Engineer: A phenylalanine sits among glutamates on a helix of our target, a DUF1902 domain-containing protein from Caldithrix sp. RBG_13_44_9. The binder is a nanobody, numbered sequentially along its chain.

Target: MRTLDKIVFRGYAKKEEDIWVAICIDLNIAAQGNGVKEAMDTCSEMISEYIEFVCKQYPDQLGKYIPRPAPKEFIEEYNQMMKLIIGKEESKKIPSKLWSYESENLALCGA

Starting nanobody: QVQLQESGGGLVQAGGSLRLSCAASGNSDALSNAGWYRQAPGKEREFVAAIFRSGMTFYADSVKGRFTISRDNAKNTVYLQMNSLKPEDTAVYYCASLFKGYWGQGTQVTVSS

The predicted pose of the binder on its target:
Amino acid sequence: MRTLDKIVFRGYAKKEEDIWVAICIDLNIAAQGNGVKEAMDTCSEMISEYIEFVCKQYPDQLGKYIPRPAPKEFIEEYNQMMKLIIGKEESKKIPSKLWSYESENLALCGA
Amino acid sequence: QVQLQESGGGLVQAGGSLRLSCAASGNSDALSNAGWYRQAPGKEREFVAAIFRSGMTFYADSVKGRFTISRDNAKNTVYLQMNSLKPEDTAVYYCASLFKGYWGQGTQVTVSS
């Protein structure tokens, strides 16, 4: 984060059978893709769309819609992956990756 | 060349129901993130309901609990089910893409007391 202006939303991606799923746990947004990059890119687009919409339609209620946490099981899964990375352990059960979305504008709806 | 076409408007008594439809012409994803807006005479156009490609839905406070937005991806069509209609719901209703600038021509809904 170059600046104090950025807002960071946490997420992870995992492979489920033949497809990748990326999940943003701070906004409860998920997307699928044929690869990890596609899933994460699509999820990032959906995050940007959600922020734009909330800013336009609910400018006086931002705290009600941002953050919008995912259900507990997804947050626990994110925390488990973070624990493995910090402990430098390797999980072979499901290919997975931690990821984050960074907004360039700290003032999420302008000024 | 995407066109959005609303249908299902009409005259209805207070307390009644209507279902609006919005179909997108052409091969497009214009309704993947879709919304309904309305404009009464002499008023600004206002947000009514939205549905995102994720399936998330959002509603204006004035219609929560009475209106339901839904989508049929196979038919490339978005719906607005309007229940418990009030005279204050009288307006031209517009279908729109949320982020791509496409708008329908509107369908009139008139709720009589």

Analyst: That is the target's Phe53, initially surrounded by the binder's Phe47, Ala50, Phe52, Phe58, Leu98 and Phe99. All structures and binding outcomes here are computed, with no experiment behind them.

Engineer: Each design is compared with the best so far, the reference. Does M56L in CDR2 make the association less stable?

Analyst: No, predicted stability rises, and this becomes the reference. Like methionine, leucine lies against the target's Tyr50 and Arg68, while the binder's Phe52 now reaches Tyr50 too. A less flexible hydrophobic side chain may settle there more easily.

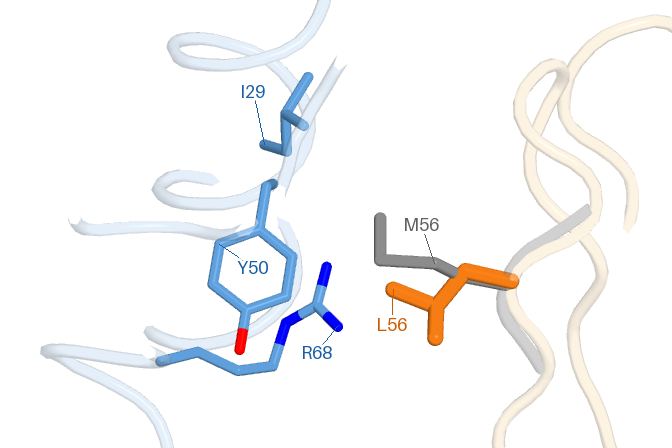
M56L near target Ile29, Tyr50 and Arg68, with the old side chain gray, the new orange and target residues blue. Only one of the repeated predictions is pictured each time, with dashes for its possible hydrogen bonds; some don't hold up in repeat predictions, and the text doesn't count them.

Engineer: Say whether F52Y in CDR2 with F99N in CDR3 hurts or helps.

Analyst: It hurts predicted binding. Asn99 gives up phenylalanine's contacts with target Glu49, Glu52 and Phe53, and Tyr52 trades target Tyr50 for Glu49. The binder shifts, and its Arg53 loses a salt bridge to Glu49. Either swap could be responsible.

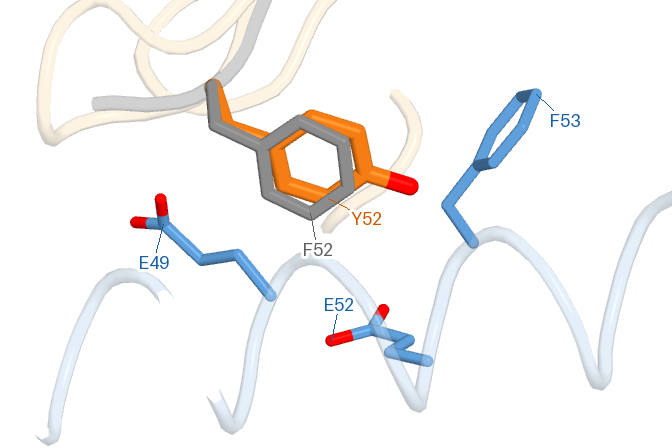
F52Y near target Glu49, Glu52 and Phe53, with the old binder overlaid on the new pose.

Engineer: Do F58L and Y59K in CDR2 strengthen or weaken the complex?

Analyst: They strengthen it in the model, and both carry forward. Leu58 keeps target Tyr50, Phe53 and Tyr65, while the binder's Phe47 takes over the contact with target Tyr58. Position 59 only grazes the target either way. Binder Ser54 and Leu56 also reach target Ile29, so the loop may sit closer.

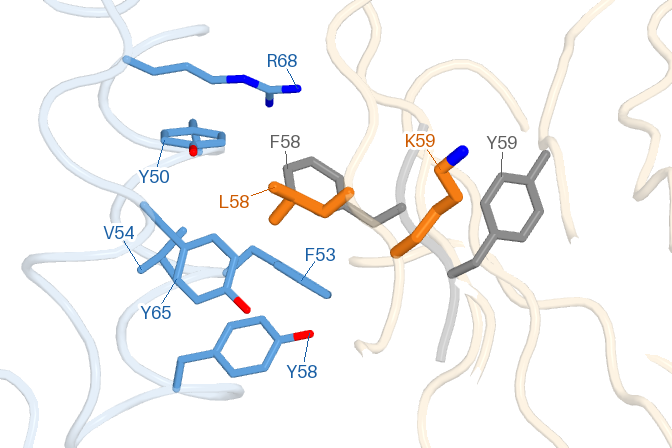
F58L and Y59K near target Tyr50, Phe53, Tyr58 and Tyr65.

Engineer: With A50L, R53Q, L56M and L58Y, is binding less or more avid?

Analyst: Far less avid, by prediction, with no reliable placement. Glutamine removes the charge that paired with target Glu45 and Glu49, and larger residues at binder positions 50 and 58 might crowd target Phe53. The effects can't be separated.

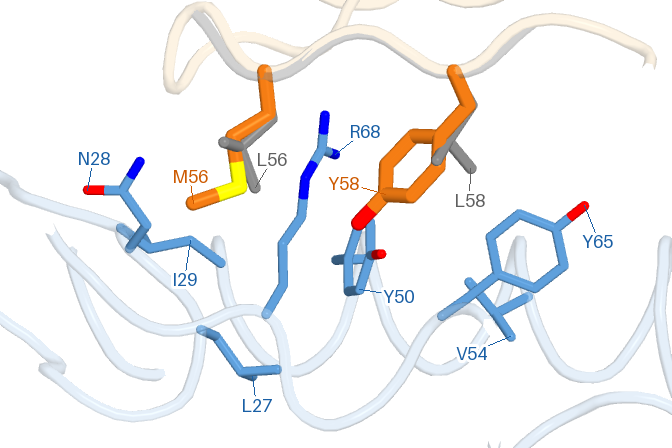
L58Y and L56M near target Ile29, Tyr50 and Tyr65, overlaid on the earlier pose.

Engineer: Do S54A and T57L in CDR2, with L98V and K100S in CDR3, destabilize the association?

Analyst: No, computed stability improves, making this the reference. The binder shifts: position 54 leaves target Ile29 for Glu45, and its backbone hydrogen-bonds to Glu49. Framework Tyr37 gains a hydrogen bond to target Gln57, though binder Asn33 loses one to Glu49 and position 57 loses its backbone bond to target Arg68. Val98 keeps target Phe53, and position 100 stays clear. No single swap can take the credit.

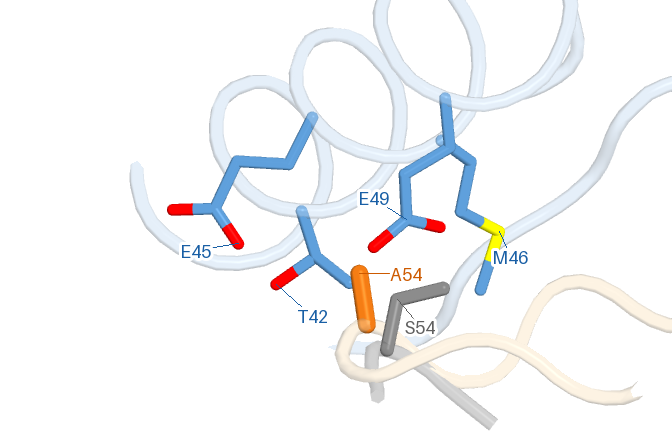
S54A near target Glu45, Met46 and Glu49, with the old binder overlaid on the new pose.

Engineer: Does reverting with A54S and V98L hurt or help?

Analyst: Neither, in the prediction, so the reference stays. Serine adds a hydrogen bond to target Glu49 and touches Met46, but binder Arg53 and Leu56 lose their Glu49 contacts, perhaps cancelling the gain. Leu98 meets target Phe53 as valine does.

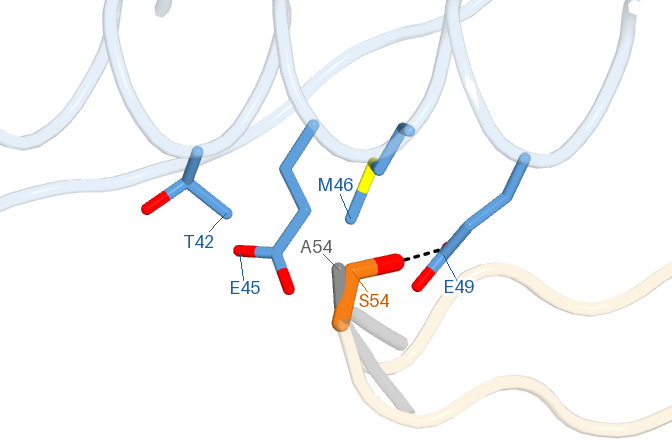
A54S near target Thr42, Glu45, Met46 and Glu49.

Engineer: Does A54G strengthen or weaken the complex?

Analyst: It sharply weakens the modelled complex, leaving the placement uncertain. Glycine removes the methyl group beside target Glu45 and may loosen the backbone that bonds to Glu49.

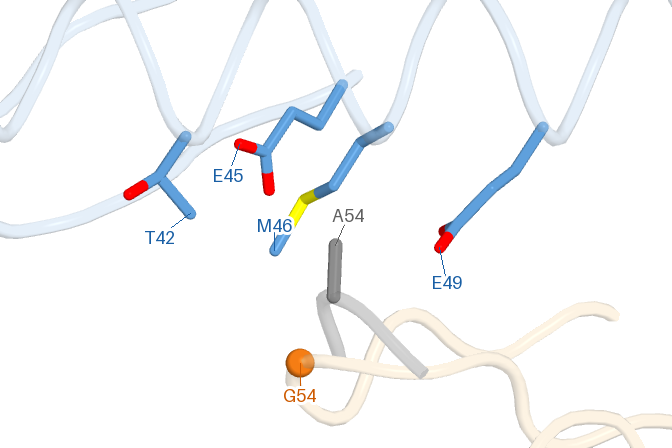
A54G near target Glu45 and Glu49, overlaid on the earlier pose.

Engineer: Does the design with A54R and L56M bind less or more avidly?

Analyst: Much less avidly, the model says. Arg54 forms a salt bridge with target Glu45 and touches Thr42 and Met46, yet binder positions 53, 54 and 56 all lose their hold on Glu49. The new charge pair apparently can't compensate.

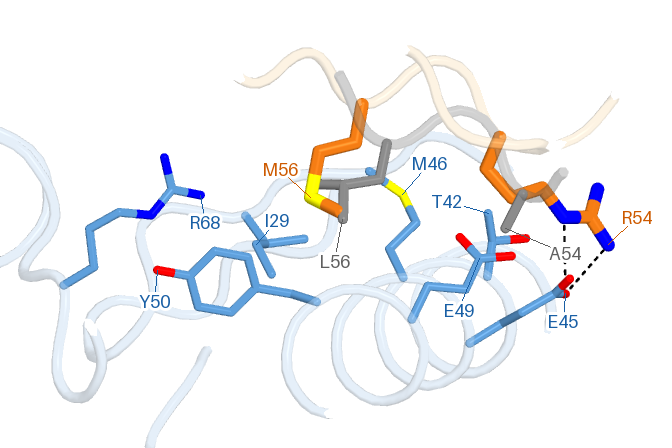
A54R and L56M near target Ile29, Glu45, Met46, Glu49 and Tyr50.

Engineer: Does A54R with V98L make the association less stable?

Analyst: Yes, predicted stability plunges, and no dependable pose emerges. Leu98 is tolerated alongside Ser54, so suspicion falls on arginine, which may be too bulky against the target's helix.

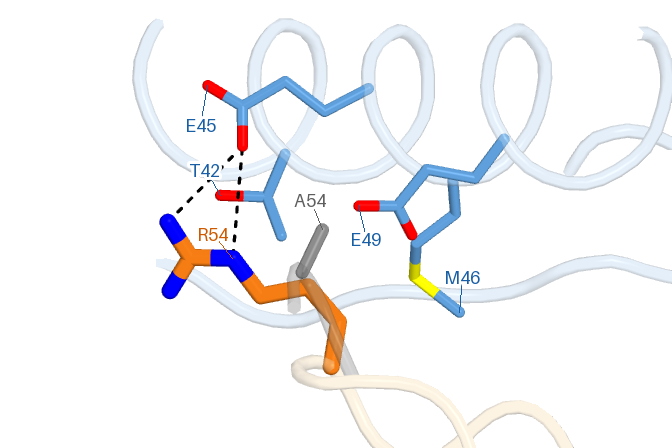
A54R near target Thr42, Glu45, Met46 and Glu49.

Engineer: Say whether F52H, G55Y, L56I and F99Y hurt or help.

Analyst: They badly hurt predicted binding, and the pose is unresolved. Both altered phenylalanines contact target Phe53 in the reference, and their replacements are more polar. Tyrosine also adds bulk where Gly55 skims target Met46 and Glu49. Any of the swaps could contribute.

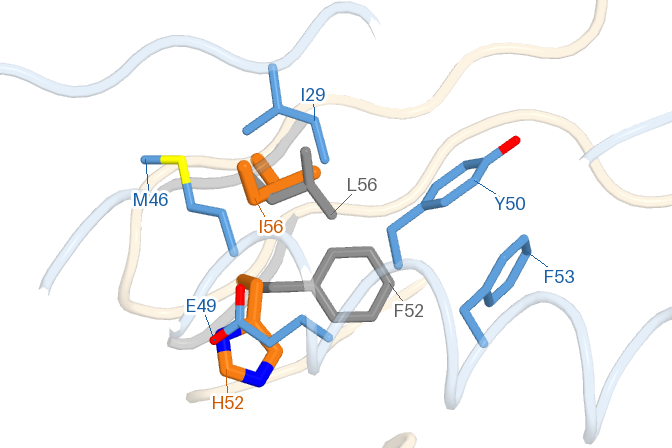
L56I and F52H near target Ile29, Tyr50 and Phe53, overlaid on the earlier pose.

Engineer: Does F99K strengthen or weaken the complex?

Analyst: It greatly weakens the computed complex, which has no trustworthy arrangement. Lysine might pair with target Glu52, but the ring it replaces covers both Glu52 and Phe53. That packing seems to matter more than opposite charges.

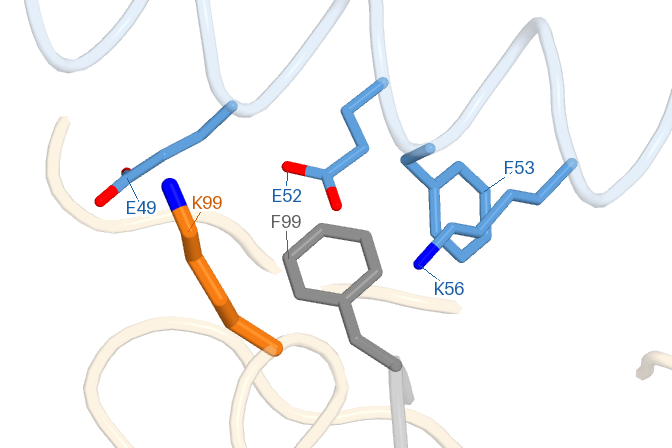
F99K near target Glu49, Glu52, Phe53 and Lys56.

Engineer: With A54S, L56P, K59Y and V98L, is binding less or more avid?

Analyst: Far less avid in the prediction, without a credible pose. The swaps at 54 and 98 are tolerated together, and Lys59 makes no lasting contact. Proline is the likeliest cause, since it constrains the backbone and removes leucine's reach to target Ile29, Met46, Glu49 and Tyr50.

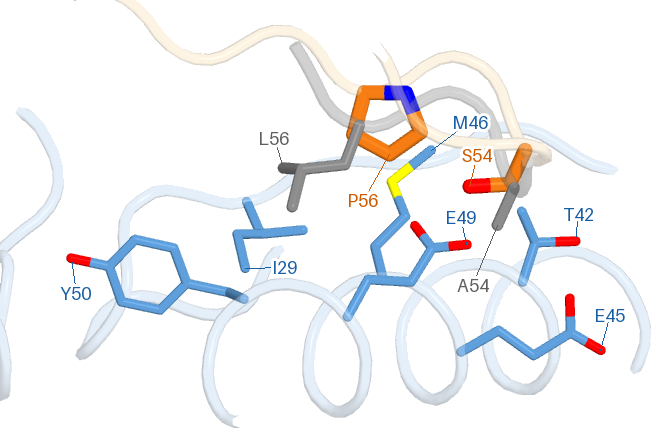
L56P and A54S near target Ile29, Met46, Glu49 and Tyr50, overlaid on the earlier pose.

Engineer: Do F52W, G55S, L58F and F99Y make the association less stable?

Analyst: Yes, much less stable by prediction, and the binder can't be placed with confidence. Every swap adds bulk, at 52, 58 and 99 directly around target Phe53, so crowding is plausible.

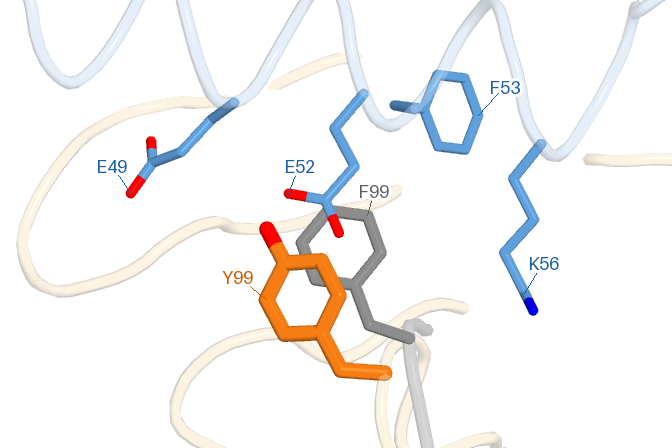
F99Y near target Glu52 and Phe53, overlaid on the earlier pose.

Engineer: Does L56S hurt or help?

Analyst: It hurts modelled binding severely, leaving no convincing pose. Small, polar serine probably can't fill leucine's place among target Ile29, Met46 and Tyr50.

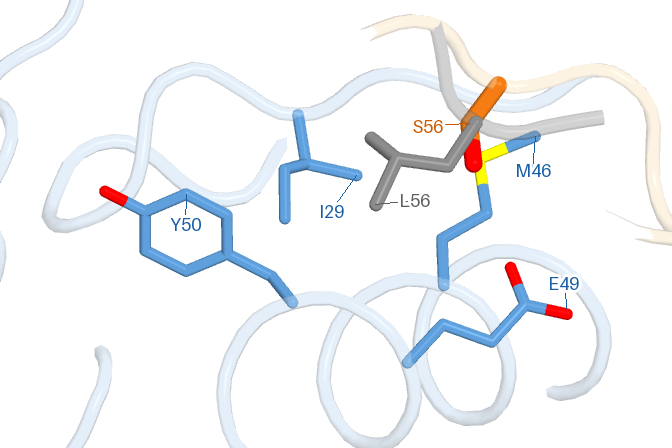
L56S near target Ile29, Met46, Glu49 and Tyr50, overlaid on the earlier pose.

Engineer: Do F52L and V98L strengthen or weaken the complex?

Analyst: They weaken it greatly in the model. Position 52 leaves target Glu49 and Phe53 for Tyr50, and the binder shifts, losing Arg53's backbone bond to Glu49. Leu98 still touches target Phe53 and is tolerated elsewhere, which points to the missing ring at 52.

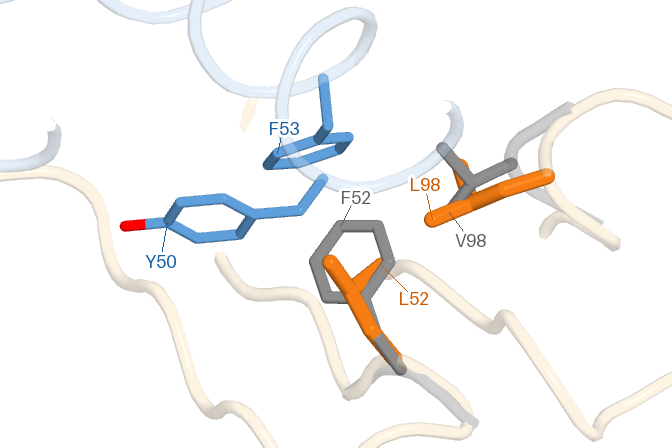
F52L and V98L near target Tyr50 and Phe53, with the old binder overlaid on the new pose.

Engineer: Does the design with A54T and L56N bind less or more avidly?

Analyst: Far less avidly, as computed, and its position is unclear. Asparagine brings a polar amide into leucine's largely hydrophobic patch, and branched threonine may fit poorly beside target Glu45.

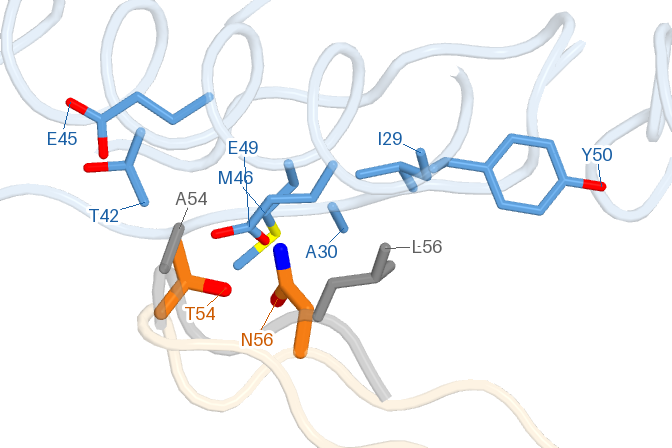
L56N and A54T near target Ile29, Glu45, Met46 and Tyr50, overlaid on the earlier pose.

Engineer: Do F52V, R53Q, V98P and F99L make the association less stable?

Analyst: Yes, predicted stability drops steeply. The binder moves to another surface, where its Leu99 meets target Met81, Leu84 and Ile85 and bonds backbone to backbone with Ser96. Losing both rings may release it from target Phe53.

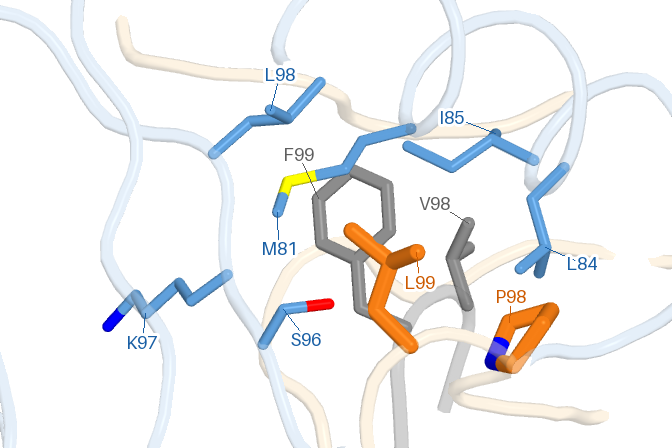
F99L and V98P near target Met81, Leu84, Ile85 and Ser96, with the old binder overlaid on the new pose.

Engineer: Which design is best overall, and what does this target want?

Analyst: The one carrying S54A, M56L, T57L, F58L, Y59K, L98V and K100S, with a confidently modelled interface and far better predicted binding than the start.

Final nanobody: QVQLQESGGGLVQAGGSLRLSCAASGNSDALSNAGWYRQAPGKEREFVAAIFRAGLLLKADSVKGRFTISRDNAKNTVYLQMNSLKPEDTAVYYCASVFSGYWGQGTQVTVSS

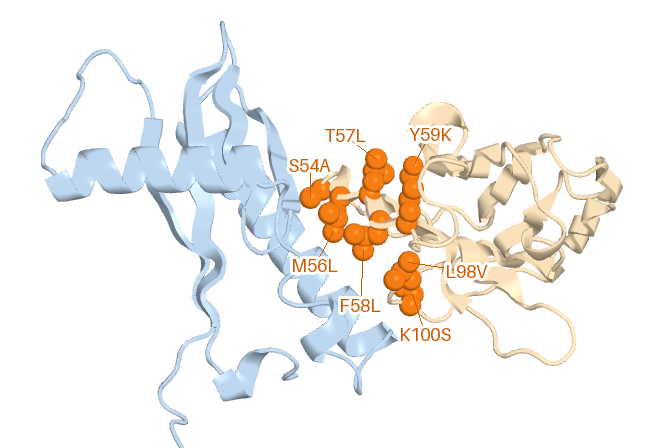
The whole final complex, target pale blue and binder pale orange, with side chains that differ from the start as orange spheres.

Analyst: The predictions favor a hydrophobic collar around target Phe53: the binder's Phe47, Phe52, Leu58 and Phe99, with valine or leucine at 98. They favor leucine at 56 against target Ile29, Met46 and Tyr50, and alanine or serine at 54. In the best design, the backbone at 53 and 54 hydrogen-bonds to target Glu49, and binder Tyr37 bonds to target Gln57. They argue against glycine or arginine at 54, small polar residues at 56, giving up the ring at 52 or 99, and sacrificing packing to chase the target's glutamates with positive charge.